# Side-chain edits in a nanobody against an Oligoflexales Hpt domain protein

A proline set within a helix is the most distinctive residue of this site on an Hpt domain-containing protein from Oligoflexales. The site spans helical faces and a C-terminal strand, and the binder is a 112-residue nanobody. All structures and binding effects described here are predicted by computation, and none is measured in a laboratory.

Target sequence: MLIEVDKELEDVFPVYIRNRQEDLMNLEISLERKDFDVLKQIGHKVAGNAAGYGLQDLGKFAKDLESSAADKKLDECQKLVVQMKDYIKGLELKFV

Starting nanobody: EVQLVESGGGLVQAGGSLRLSCVASGINISGRIMAWYRQPPGNERDWVATIVNKGTAEADSVKGRFTVSRDNAKNTLYLQMNSLEPEDTATYYCWDQKTDIWGQGTLVTVSS

Predicted starting complex, target first:
Amino acid sequence: MLIEVDKELEDVFPVYIRNRQEDLMNLEISLERKDFDVLKQIGHKVAGNAAGYGLQDLGKFAKDLESSAADKKLDECQKLVVQMKDYIKGLELKFV
Amino acid sequence: EVQLVESGGGLVQAGGSLRLSCVASGINISGRIMAWYRQPPGNERDWVATIVNKGTAEADSVKGRFTVSRDNAKNTLYLQMNSLEPEDTATYYCWDQKTDIWGQGTLVTVSS
């Protein structure tokens, strides 16, 4: 999926992406532990920052994750973490 | 088939420099999100540096000493390592995010 990102973000995008990869690892651990508080916290954080980097769909998945974790819906959380992982894995970026 | 092959590791004294190479086949590395990781002896794999198009980020422990870059014409990712310290001793791995493929690693040993 090709995402067009403001060129002024090019220098900060690598640290942003590295942090999301770490978040995905923590989300997978939290699913195994059924730690809904951590799932909710990471969902909230990513929902708040993703749109500023042009990653609107990631932000939507993260907001749904926050909500599903608050409701302790493990199966929905699992689906949303997979969607977030697949979204990040499939990123192709063009800085314009 | 996608392959990443690291090279350039070896024995170097503290304060020295090495340049690691990661040659890719089966993919075009241009514009891809790629990274270097390292695994110190007896420890887990640690993040070293990430490149996104031309932008880079490095772990705090190597910032200012290590530089990640790529040569699209040679389909090769590089890690320039300067001011090496014994704590940099590790096997260094190249990683491609999209395929989740790792190279075989190249050993760097820094002696005091």

Numbering is sequential along each chain and follows no antibody scheme. Each variant is built on and compared with the working design, the best so far.

## 1. I33L

I33L, in CDR1, is predicted to be severely damaging. The isoleucine rests against target I17, whereas the leucine variant yields no reliable model of the complex. The two residues are isomers, so shape probably matters more here than hydrophobicity alone.

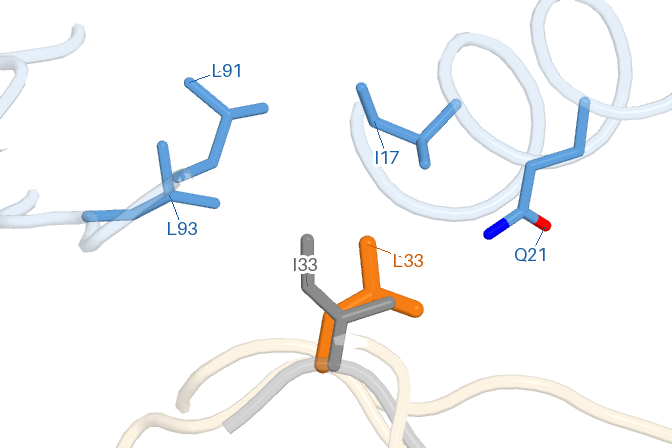
I33L near target I17, Q21, L91 and L93, with the old side chain gray, the new one orange and target residues blue. In every panel, a dashed line is a polar contact in that particular model; the discussion ignores those that don't recur across predictions.

## 2. G55R

G55R, in CDR2, ranks worse. The glycine only grazes target E10 and P14, the helical proline, and with arginine the binder cannot be placed confidently. Despite the acidic neighbor, a long charged side chain may not fit here.

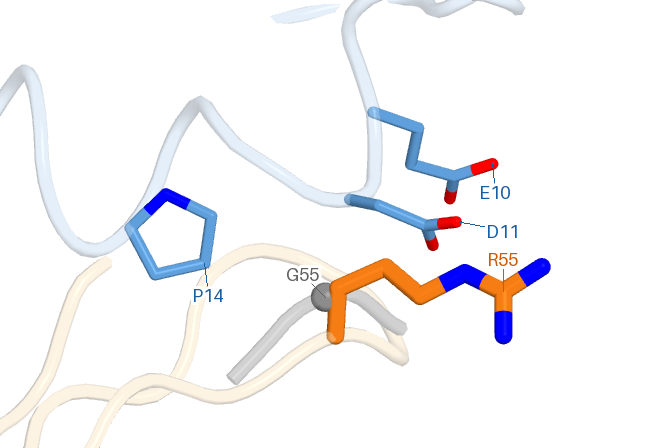
G55R beside target E10, D11 and P14.

## 3. A57V

By the model, the CDR2 variant A57V is less likely to bind. Valine keeps alanine's contacts with target P14 and V15. Elsewhere, binder G31 gains a backbone hydrogen bond with target L93 and binder R32 a salt bridge with target E92, but binder W95 loses target Q21. The extra bulk may shift the nanobody unfavorably.

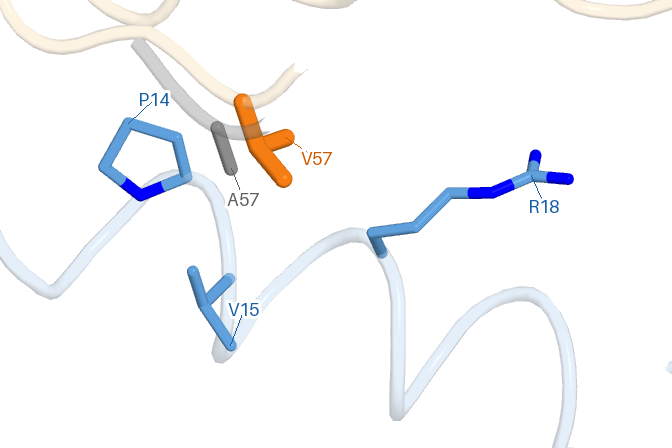
A57V with target P14, V15 and R18.

## 4. V52L

V52L, also in CDR2, ranks far worse. Valine sits against target P14 and F95, while leucine leaves the binding mode unresolved. Its longer reach may crowd these rings.

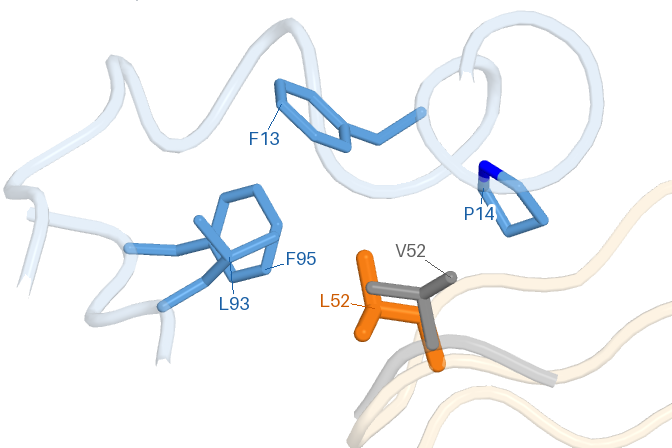
V52L among target F13, P14, L93 and F95.

## 5. D100W

D100W, in CDR3, is predicted to boost binding greatly. Aspartate hardly reaches target K89, whereas tryptophan lies against target L24, K85 and K89. The indole probably covers nonpolar surface formed by the leucine and the lysines' hydrocarbon stems.

Binder Q97 also comes to rest against target Q21, while binder N53 and K54 lose their packing and backbone hydrogen bond, respectively, with target E10. W100 joins the working design.

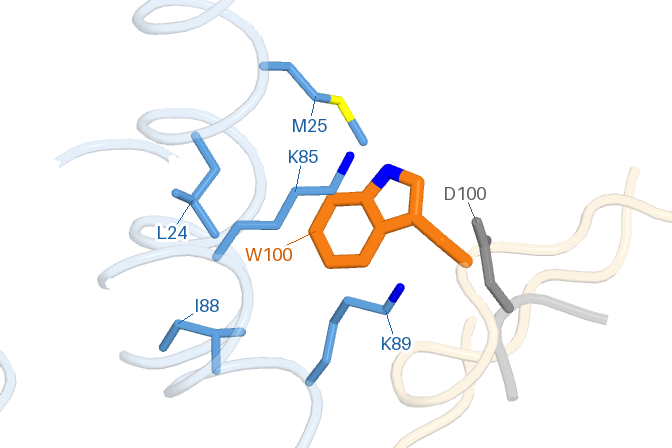
D100W with target L24, M25, K85, I88 and K89.

## 6. G55A

G55A is superior by the score and is carried forward. Where glycine makes only glancing contact, alanine's methyl group settles against target E10 and P14. Given the arginine result, this space seems suited to a small side chain.

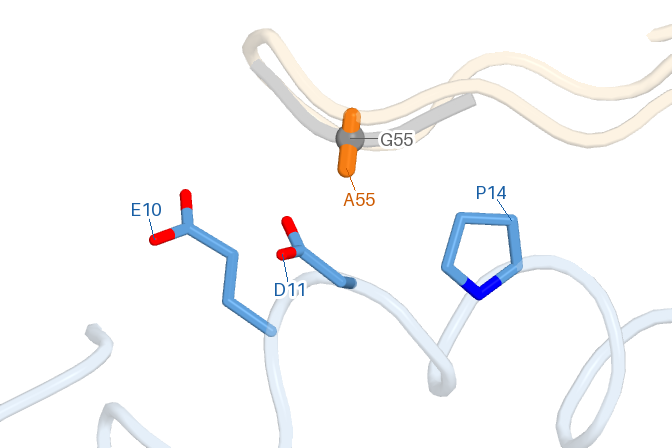
G55A beside target E10, D11 and P14.

## 7. A57P

A57P is predicted to diminish binding sharply. Alanine lies against target P14 and V15, but proline gives no dependable complex. Proline restricts the backbone and removes its amide hydrogen, which may distort CDR2. Like valine, it is also bulkier than alanine.

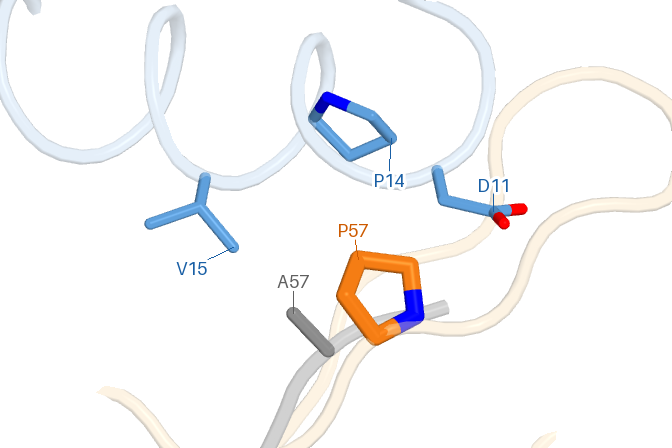
A57P near target D11, P14 and V15.

## 8. K98Y

The CDR3 edit K98Y ranks worse. Lysine forms a salt bridge with target E92, and tyrosine trades it for contact with target G90. That contact apparently fails to repay the lost charge pair.

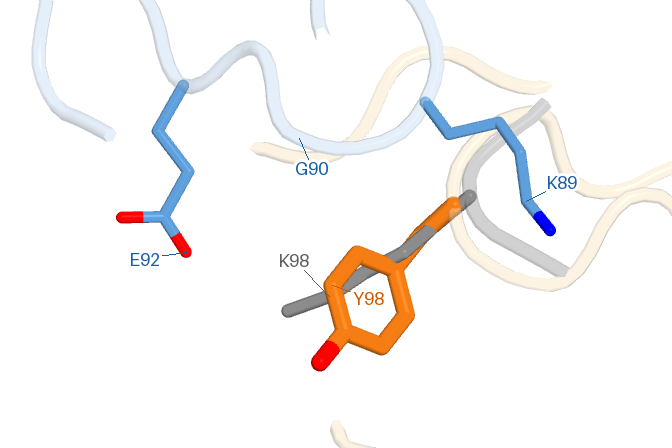
K98Y with target K89, G90 and E92.

## 9. K98R

K98R is predicted to be tolerated, ranking about level with the working design. Arginine preserves the salt bridge and also leans against target E92, which suggests that either positive side chain serves. Lysine stays.

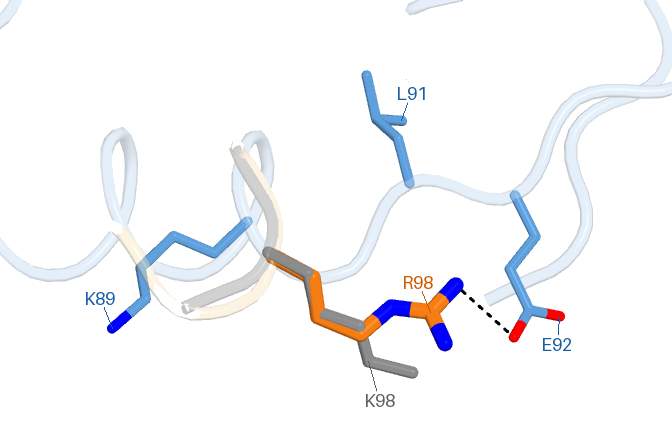
K98R with target K89, L91 and E92.

## 10. V52I and T56Y

Together, the CDR2 edits V52I and T56Y are inferior by the score. Isoleucine keeps valine's contacts with target P14 and F95 and adds F13 and L93. Tyrosine, like the threonine it replaces, only skims P14, and binder A55 loses its contact with that proline. The decline cannot be assigned to either edit alone.

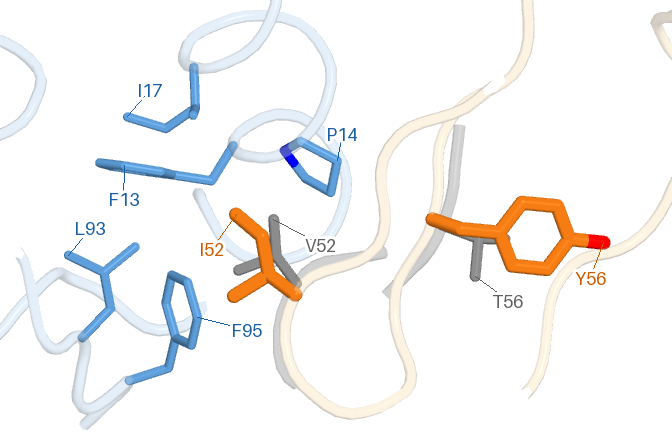
V52I and T56Y with target F13, P14, I17, L93 and F95.

## 11. K98W

With K98W, the nanobody is much less likely to bind, by the model. The salt bridge to target E92 disappears, and the indole merely brushes K89 and E92. Both aromatic replacements fall behind while arginine holds level, pointing to charge as the useful property.

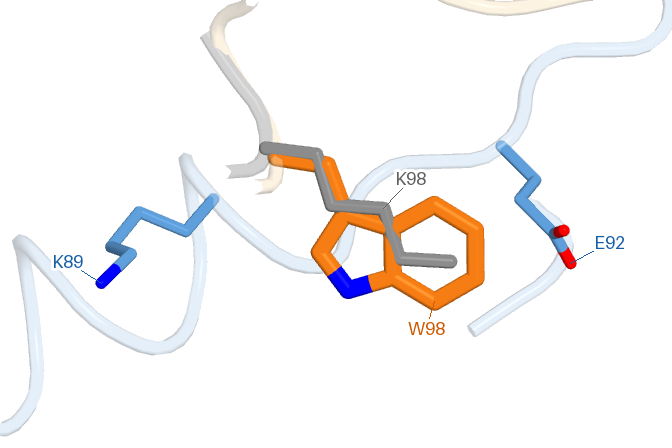
K98W near target K89 and E92.

## 12. W100F

W100F is predicted to be strongly damaging. Both rings lie against target K85 and K89, so the contacts do not explain the loss. Tryptophan's broader surface may cover the patch more fully.

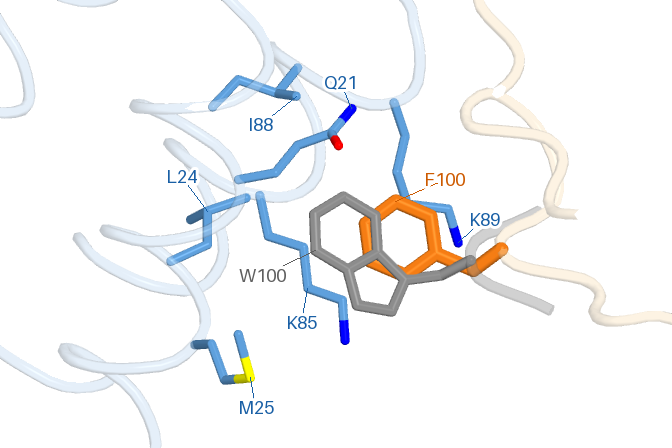
W100F with target Q21, L24, M25, K85, I88 and K89.

## 13. Q97F

Q97F, in CDR3, ranks far worse. Glutamine hydrogen-bonds to target Q21 and to the backbone of I88, against which it also rests. Phenylalanine contacts target I17 and Q21 but cannot form those bonds. Binder Y37 gains a hydrogen bond to target Q21, while binder K98 loses its salt bridge with target E92. The lost polar pairings probably outweigh the gains.

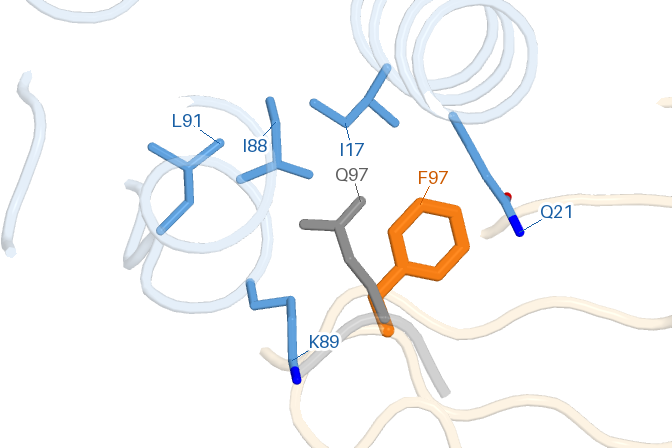
Q97F among target I17, Q21, I88, K89 and L91.

## 14. N53Q and T99D

The pairing of N53Q in CDR2 with T99D in CDR3 is predicted to be advantageous, and both enter the working design. Asparagine is only marginally in contact with target L93 and F95, whereas the longer glutamine hydrogen-bonds to the L93 backbone and lies against F95.

Residue 99 stays at the fringe of target K89 as either threonine or aspartate, although a negative charge could suit that lysine. The new contacts belong to Q53, but no variant separates the two edits.

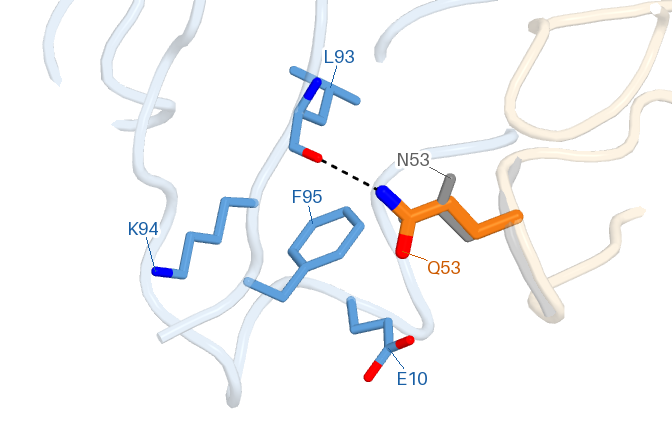
N53Q with target E10, L93, K94 and F95.

## 15. Q97A

Q97A is predicted to diminish binding. Alanine gives up the hydrogen bonds to target Q21 and the I88 backbone, and scarcely reaches Q21 and K89. Since both a small and a large nonpolar residue fare worse, glutamine's amide is probably what this position needs.

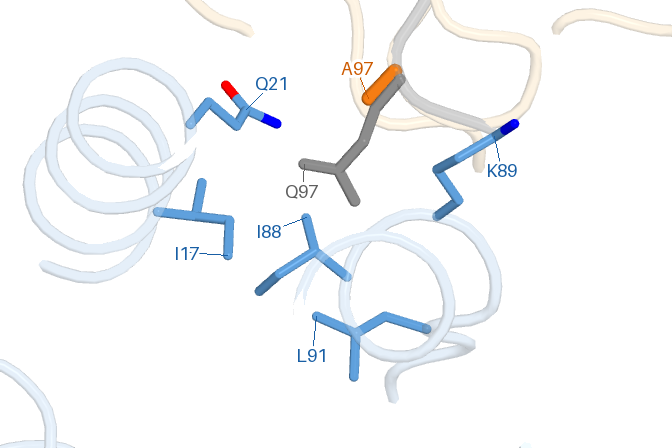
Q97A among target I17, Q21, I88, K89 and L91.

## 16. W95L

The CDR3 edit W95L is far inferior by the score. Tryptophan spans target Q21 and M25, and with leucine no trustworthy arrangement of the complex emerges. The large ring may both cover this helix face and support the binder's own loop.

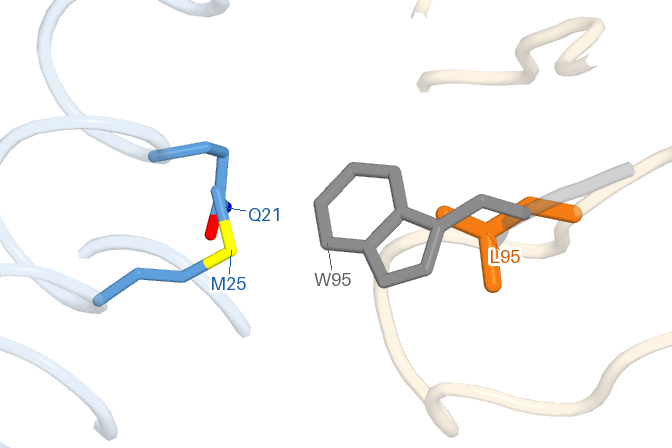
W95L beside target Q21 and M25.

## 17. T56F

T56F ranks worse. Phenylalanine, like threonine, makes only faint contact with target P14, although binder A57 gains contact with target V15. These contacts do not account for the decline. As with the earlier tyrosine, an aromatic ring here finds little target surface to cover.

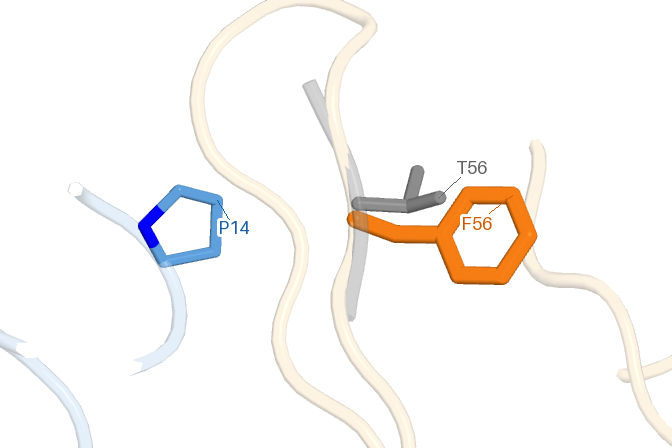
T56F near target P14.

## What the target wants from a binder

The best design carries N53Q, G55A, T99D and D100W. It ranks far better than the starting nanobody, and its interface is predicted with confidence.

Final sequence: EVQLVESGGGLVQAGGSLRLSCVASGINISGRIMAWYRQPPGNERDWVATIVQKATAEADSVKGRFTVSRDNAKNTLYLQMNSLEPEDTATYYCWDQKDWIWGQGTLVTVSS

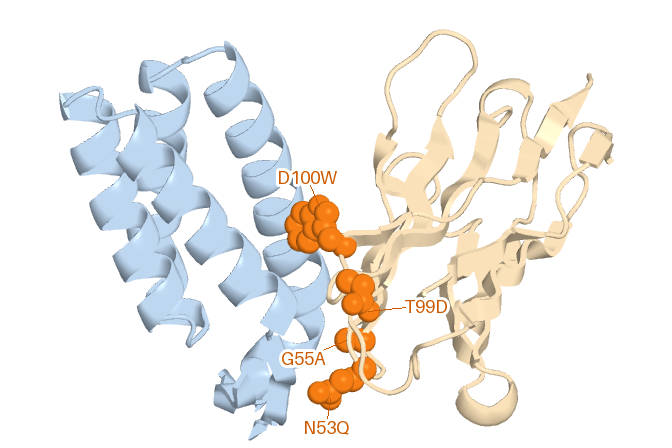
The final complex, with the target pale blue, the binder pale orange and side chains that differ from the start as orange spheres.

Around target P14, the predictions favor compact side chains: binder V52 against target F13, P14 and F95, and alanines at binder positions 55 and 57. Binder I33 suits target I17, and framework W47 rests on target R18.

On the helical surface formed by target Q21, L24, M25, K85 and K89, they favor tryptophans at binder positions 95 and 100, with framework W102 also meeting M25.

The favored polar contacts come from glutamine. Binder Q97 bonds to target Q21 and the I88 backbone, and Q53, tested only alongside D99, bonds to the target L93 backbone. Lysine or arginine is preferred at binder position 98, near target E92, although that salt bridge is not among the final model's contacts.

The predictions disfavor leucine at binder positions 33 and 52, arginine at 55, valine or proline at 57, and aromatic rings at 56 and 98. They also argue against shrinking the tryptophans at 95 and 100 or giving up the amide at 97.